# A minibinder for Arabidopsis GCN5-related N-acetyltransferase 6, swap by swap

Target, the N-acetyltransferase domain of this chloroplast protein from Arabidopsis thaliana: SCIVAVKKEEKHIKRSVIKSVVGTLDLSIRYFLQGETFPGEKVKSQLFCSINQEGSNRYGYIANLCVAKSARRQGIACNMLRFAVESARLSGVEQVYVHVHKNNSVAQELYQKTGFKIVETGKFESLDDDTYLLQYTS

Starting minibinder, 89 residues: VEFKEFDPDDKDDKYPRIITVTAKKKSGKTVTFTILIFREKDDDKVNFFAAARLDGEVVELETGGNPSSFDAALSEAKKEVREIAKKLQ

Computed backbone of the complex, before any changes:
Amino acid sequence: SCIVAVKKEEKHIKRSVIKSVVGTLDLSIRYFLQGETFPGEKVKSQLFCSINQEGSNRYGYIANLCVAKSARRQGIACNMLRFAVESARLSGVEQVYVHVHKNNSVAQELYQKTGFKIVETGKFESLDDDTYLLQYTS
Amino acid sequence: VEFKEFDPDDKDDKYPRIITVTAKKKSGKTVTFTILIFREKDDDKVNFFAAARLDGEVVELETGGNPSSFDAALSEAKKEVREIAKKLQ
Repeated sequence: SCIVAVKKEEKHIKRSVIKSVVGTLDLSIRYFLQGETFPGEKVKSQLFCSINQEGSNRYGYIANLCVAKSARRQGIACNMLRFAVESARLSGVEQVYVHVHKNNSVAQELYQKTGFKIVETGKFESLDDDTYLLQYTS
Repeated sequence: VEFKEFDPDDKDDKYPRIITVTAKKKSGKTVTFTILIFREKDDDKVNFFAAARLDGEVVELETGGNPSSFDAALSEAKKEVREIAKKLQ
């Protein structure tokens, strides 16, 4: 799904309302593949690519979080993230993930402020070594 | 600011629709925008609005005419991103 932040402004005359999208975010609900313990993990064996049938086998994934320059520093990104994790929770999904580049400290701080925690993948292989994986648990 | 959610995989409401549009900067070089067209049903009205992305950032578009069709909303969005492109660099 796509989550948007919409600013409504009255322009010129109070009878005229302008809508402007100032933020976007993609939230997808995915299933863990058999043998996958976190998003983006390399699955080393030739497995059935099947849906995990056990309990909390779904997770949310956030991508493409963007806020217009004119709307930054107004808490929009943080509130859009809170909206997204709440949307996932209402759909029965308790875990939401996002990747963020290791050199992007601003985004890392934003996610952590919102309640995301860095996931230590430890000894497991990952598809992307230049990013942190962050997790929000409802 | 208001937050909204749209699911393009919804059988009965396949929005947002995503369109890639190229435009030329003043320099003559091309840029590529991603236009997203949204549809809302508000009581007995159907309204469209648009967003655009360029290089991973939101580019603000103004949807003040309340387009009543996809084609009208896309035409307005294309016009807006082309004007924005002329002001780049």

Everything said here about binding comes from computed structures and outcomes, not from measurements.

In the starting model, the binder's first strand paired with the backbone of target Cys2, Val4 and Val6, placing binder Phe3 against target Ala5, Asn79, Met80 and Phe83. The binder's fourth and fifth strands covered target Val21 to Thr24, with salt bridges nearby. Below, target residues are always labelled as such, and all others belong to the binder. Each design was made from, and compared with, the best so far, called the baseline.

## The first strand and the face of the sheet

Design 1 combined Phe3Tyr and Pro67Tyr, and predicted binding was essentially unchanged. Tyr3 kept the old ring's neighbours and added a hydrogen bond to target Asn79, while position 67 stayed off the interface. Elsewhere, Asn66 gained a hydrogen bond to the backbone of target Val17, and Glu60 lost one to target Ser20. The starting design remained the baseline.

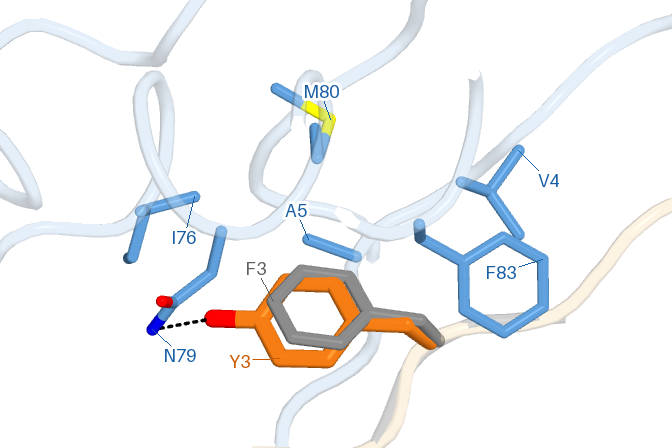
Phe3Tyr, with the old side chain gray, the new one orange, and target residues including Asn79 and Phe83 blue. These views use one predicted model apiece and draw its polar contacts as dashes; the text counts only contacts that most of the models share.

Design 2, with Glu2Gln, Glu5Asp and Arg53Asn, was predicted to weaken binding. Gln2 replaced a salt bridge to target Lys8 with a hydrogen bond, and the shorter Asp5 still bonded to target Ser1 and Ser87. Asn53 lost arginine's hydrogen bond to target Thr24 and its salt bridge to target Asp26. The missing charge pairs are a plausible cause.

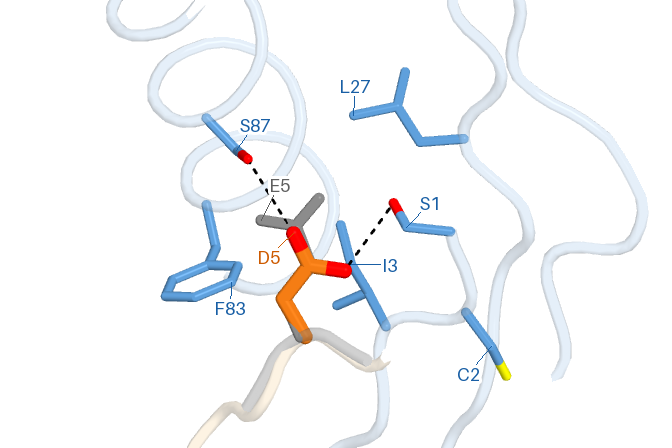
Glu5Asp beside target Ser1, Ile3 and Ser87.

For Pro8Ala and Phe49Tyr in design 3, the predicted effect was negative. Position 8 only grazed target Ser1 either way. Phe49 had rested against target Val6 and Val21, but Tyr49 kept only the latter, perhaps because a hydroxyl suits this nonpolar patch poorly.

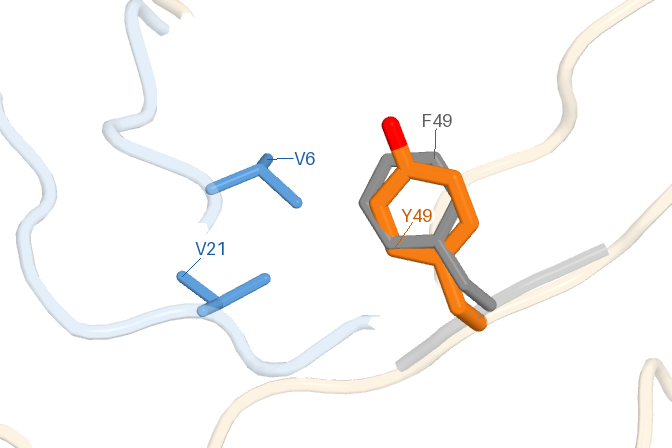
Phe49Tyr with target Val6 and Val21.

Design 4 carried Phe3Ser, Glu60Leu and Leu61Glu and was inferior by the score. Of the ring's partners, little Ser3 retained only target Phe83. Leu60 gave up hydrogen bonds to target Ser20 and Ser70. Glu61 picked up the latter and paired with the backbone of target Val21, apparently too little compensation.

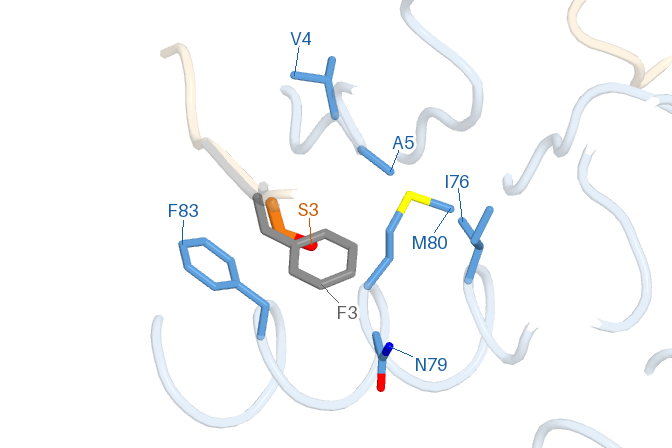
Phe3Ser among target Ala5, Asn79, Met80 and Phe83.

Phe3Lys, Glu40Gln and Val58Phe, in design 5, were predicted to diminish binding sharply. The binder could not be placed reliably, so its new contacts are unknown. The swaps put a charge at a largely nonpolar site, neutralized the partner of target Lys19, and enlarged a valine nestled against target Gly23 and its neighbours. Any of these could have contributed.

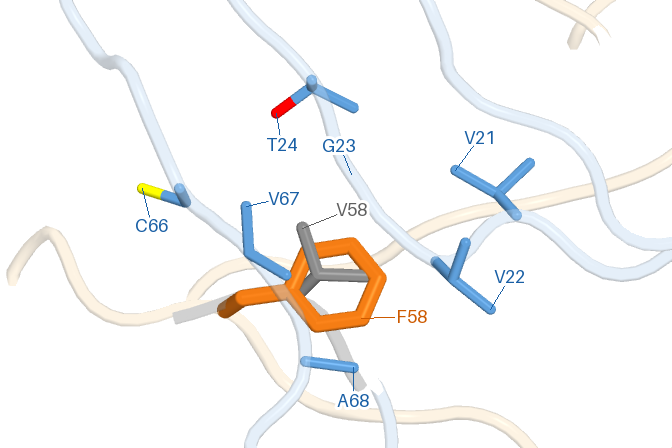
Val58Phe with target Val22, Gly23, Thr24, Cys66 and Ala68.

## The polar rim and neighbouring loops

Design 6 brought Glu5Gln, Glu40Asp and Glu57Asp, and was predicted to strengthen binding. Gln5 preserved the hydrogen bonds to target Ser1 and Ser87 and also reached target Phe83, whose ring may suit a neutral amide better than a charge. Asp57 kept the salt bridge to target Arg72 and added one to target Lys69, whereas Asp40 lost the bridge to target Lys19. No swap can be credited alone, and all three entered the new baseline.

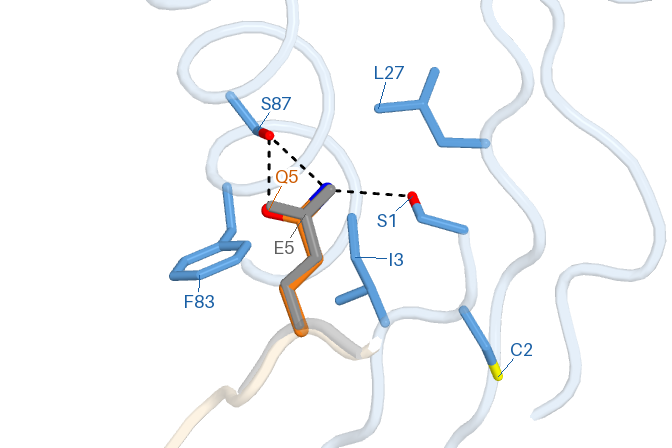
Glu5Gln near target Ser1, Ile3, Phe83 and Ser87.

With Ala50Ile and Gly65Trp, design 7 was inferior by the score. Position 50 still only brushed target Val21, and Trp65 made a glancing contact with target Ile18. Asp40 and Phe49 actually gained contacts, so the interface does not explain the result.

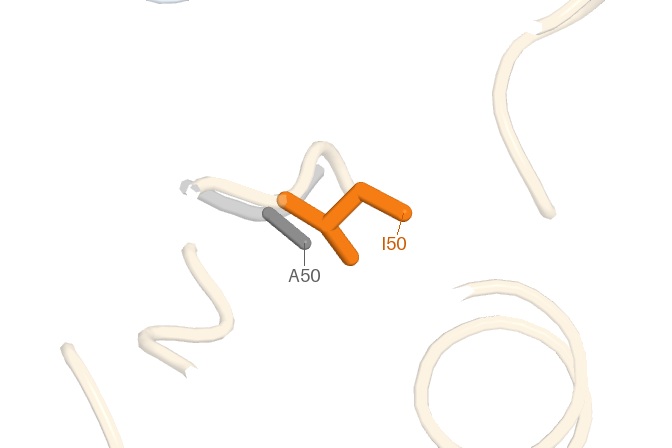
Ala50Ile, with no target residue near enough to draw.

Design 8 joined Phe3Tyr, Thr30Lys and Thr63Leu, with a neutral predicted effect. Tyr3 again bonded to target Asn79, and position 30 made no lasting contact. Leu63 dropped threonine's hydrogen bonds to the backbone of target Ile18 and Lys19, while Asp40 formed a bridge to that lysine. Gains and losses may have cancelled, and the baseline stood.

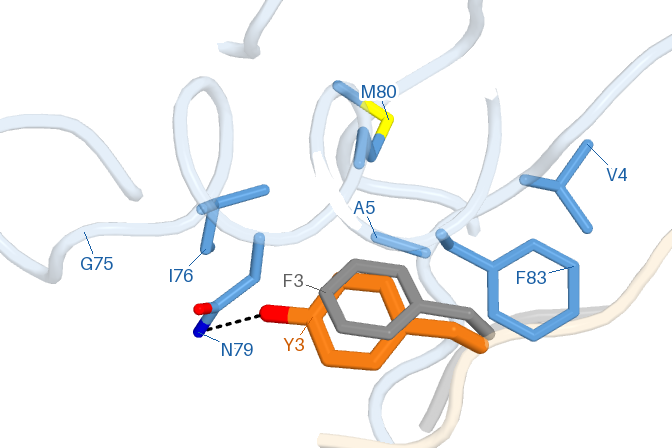
Phe3Tyr next to target Ala5, Asn79, Met80 and Phe83.

Asp7Gln, Phe38Leu and Val58Met gave design 9 a strongly negative predicted effect. Position 7 still touched target Ser1, and the smaller Leu38 held target Val4 but let go of target Cys2. Met58 kept valine's partners and added target Val21, while Glu60 lost touch with target Val22. Thinner packing at 38 or crowding at 58 might be responsible, though the contact changes look modest for so large a drop.

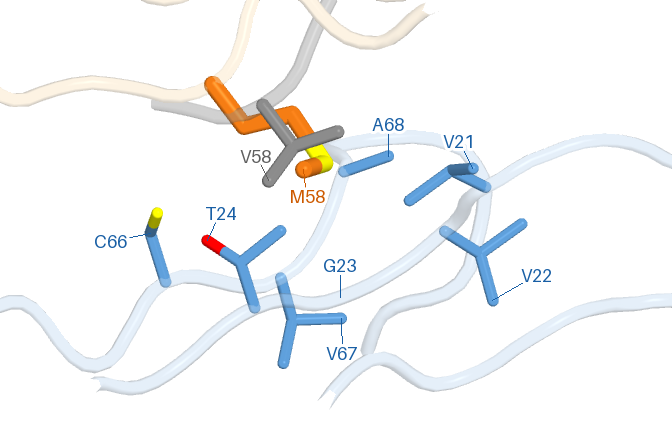
Val58Met against target Val21 to Thr24 and Cys66 to Ala68.

Design 10, made of Glu2Val, Glu60Tyr and Thr63Trp, was predicted to weaken binding greatly. Val2 maintained the strand pairing without the salt bridge to target Lys8. In this baseline Glu60 had bridged to target Lys7 and bonded to target Ser70, and Tyr60 did neither. Trp63 lost threonine's hydrogen bonds, and Val58 slipped from target Val22 and Gly23. Removing acids beside target lysines probably contributed.

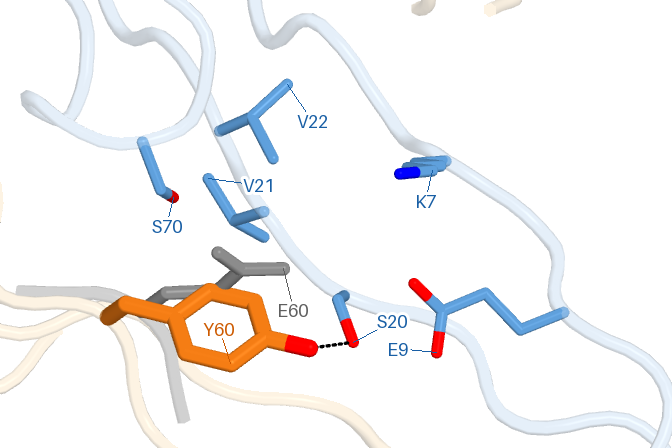
Glu60Tyr amid target Lys7, Ser20, Val22 and Ser70.

Design 11, made of Lys45Val and Thr63Leu, was predicted to boost binding. Lys45 had made no stable contact, whereas Val45 leaned against target Arg15, an approach that may be easier without a positive charge. Leu63 again gave up threonine's hydrogen bonds, but Glu62 now paired with target Lys19 and Asp40 met target Ile18. Thr63Leu had different companions in design 8, so neither swap is isolated. Both were carried into the baseline.

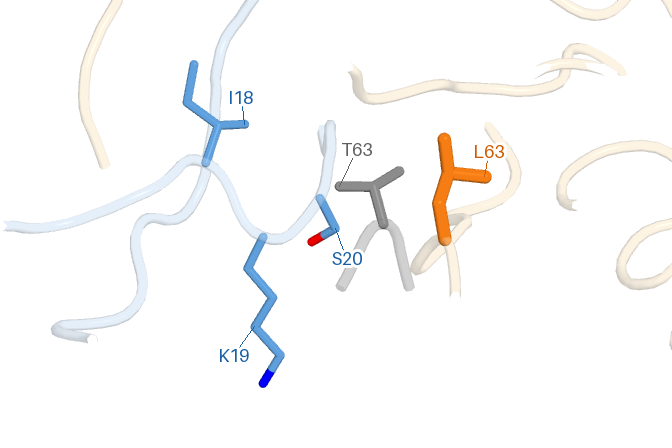
Thr63Leu alongside target Ile18, Lys19 and Ser20.

## The surfaces around binder positions 58 and 3

Lys4Arg, Val58Gln and Leu61Ile left design 12 far inferior by the score. Arg4 kept its backbone pairing but lay near the similarly charged target Lys19, and Ile61 lost contacts that were already faint. Gln58 hydrogen-bonded to target Thr24 but no longer covered target Val22 and Gly23, suggesting that a longer, polar side chain fits poorly there. Val45 also parted from target Arg15.

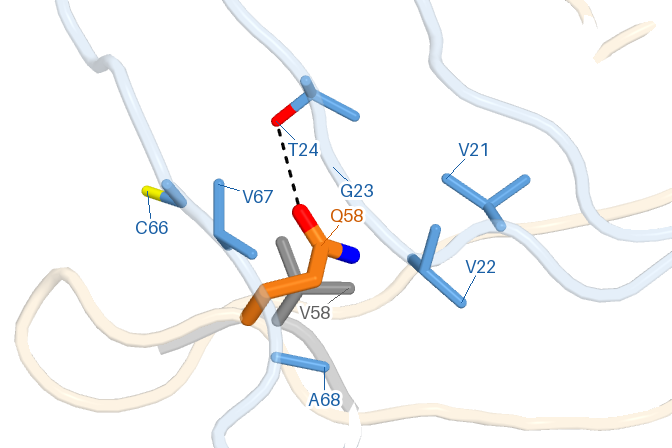
Val58Gln facing target Val22, Gly23, Thr24 and Cys66.

In design 13, Phe3Tyr and Ile19Lys were predicted to diminish binding. Tyr3 added its bond to target Asn79, but Lys4 and Asp40 lost touch with target Ile18, and Glu2 sat less snugly against target Lys8. Position 19 lay outside the interface, so any effect there was presumably indirect.

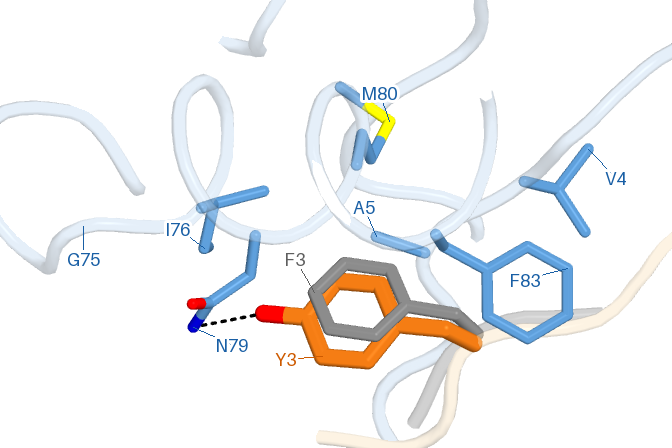
Phe3Tyr with target Ile76, Asn79, Met80 and Phe83.

The predicted effect of design 14, Phe3Tyr with Leu74Phe, was negative. Neither residue at 74, in the binder's helix, engaged the target. The contacts shifted as in design 13, which hints at the shared tyrosine without proving it responsible.

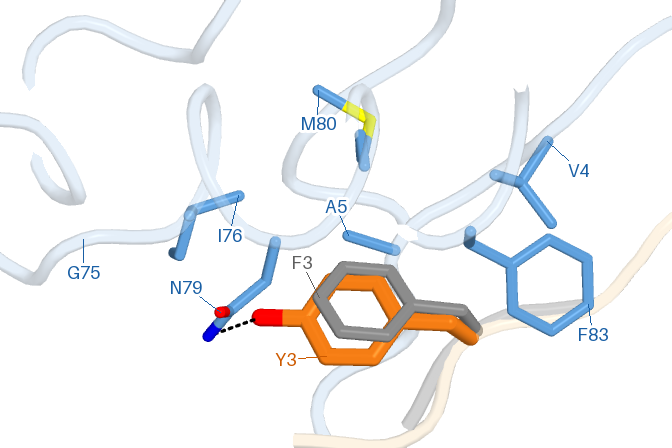
Phe3Tyr near target Ala5, Gly75, Asn79 and Phe83.

Pairing Phe3Tyr with Tyr15Met made design 15 inferior by the score. Position 15 had no persistent contact before or after. Tyr3 bonded to target Asn79, but Glu2, Lys4 and Asp7 lost packing against target Lys8, Ile18 and Ser1 respectively, so the first strand may have been seated less well.

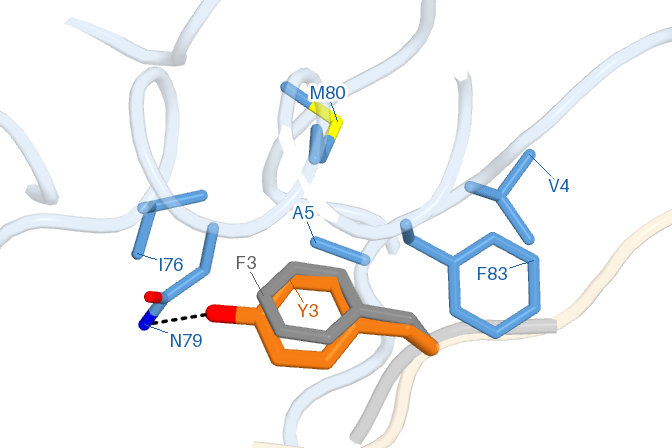
Phe3Tyr beside target Val4, Ala5, Asn79 and Phe83.

Design 16 used Phe3Tyr, Asp7Ser and Tyr15Met, and was predicted to weaken binding. Ser7 stayed against target Ser1, now joined by Met15, and Tyr3 made its usual hydrogen bond. However, Lys4 and Asp40 left target Ile18 and Val45 left target Arg15, possibly outweighing the gains.

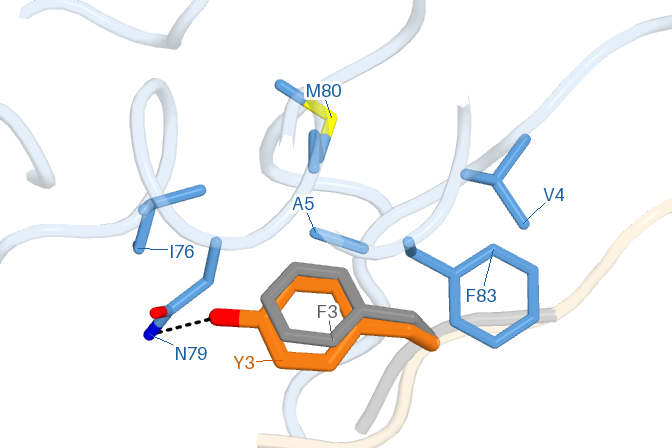
Phe3Tyr among target Ala5, Ile76, Asn79 and Met80.

For Phe3Asp and Glu62Leu in design 17, the predicted effect was severely negative. No trustworthy binding arrangement emerged. Judging from the baseline, a small acid would fill the aromatic site poorly, and leucine could not keep the salt bridge to target Lys19.

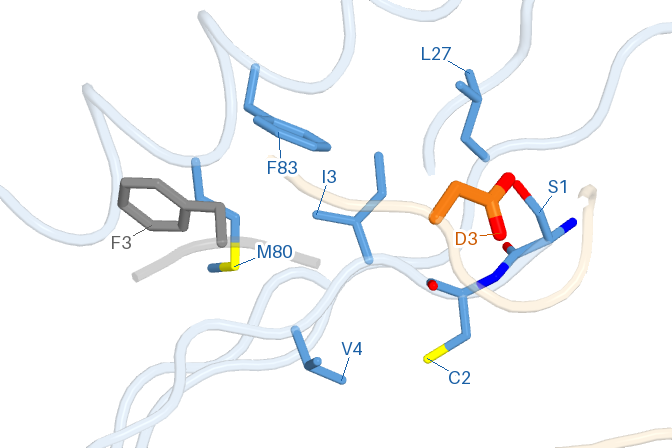
Phe3Asp, laid onto the earlier design's pose, with target Ile3, Val4, Met80 and Phe83.

## The whole interface

Design 11 was the best overall, with far stronger predicted binding than the start. It carried Glu5Gln, Glu40Asp, Lys45Val, Glu57Asp and Thr63Leu, and its interface was modelled with confidence.

Final sequence: VEFKQFDPDDKDDKYPRIITVTAKKKSGKTVTFTILIFRDKDDDVVNFFAAARLDGDVVELELGGNPSSFDAALSEAKKEVREIAKKLQ

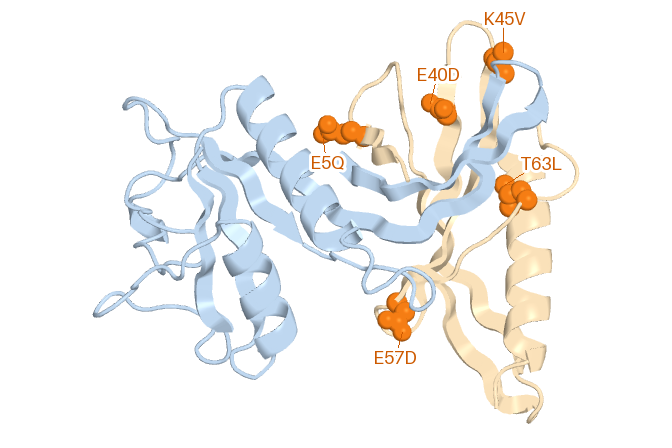
The final complex, with the target pale blue, the binder pale orange and the swapped side chains as orange spheres.

Because swaps always came in groups, preferences at single positions are inferences. The predictions favor a first strand paired with the target's backbone and supported by nonpolar side chains: Phe3 against target Met80 and Phe83, Phe38 over target Cys2 and Val4, Phe49 on target Val21, and a compact Val58 between target Gly23 and Ala68.

Around these, they favor acids at 2, 57, 60 and 62 facing the target's basic residues, Arg53 opposite target Asp26, a neutral hydrogen-bonding side chain at 5, and an uncharged one at 45 beside target Arg15. The hydrogen bonds of Thr63 appeared dispensable.

The predictions disfavor designs with small or charged residues at 3, larger ones at 58, or neutral replacements at 2, 53, 60 and 62. Tyrosine at 3 consistently added a hydrogen bond yet never appeared in a superior design, so an extra contact is best judged by what happens across the rest of the interface.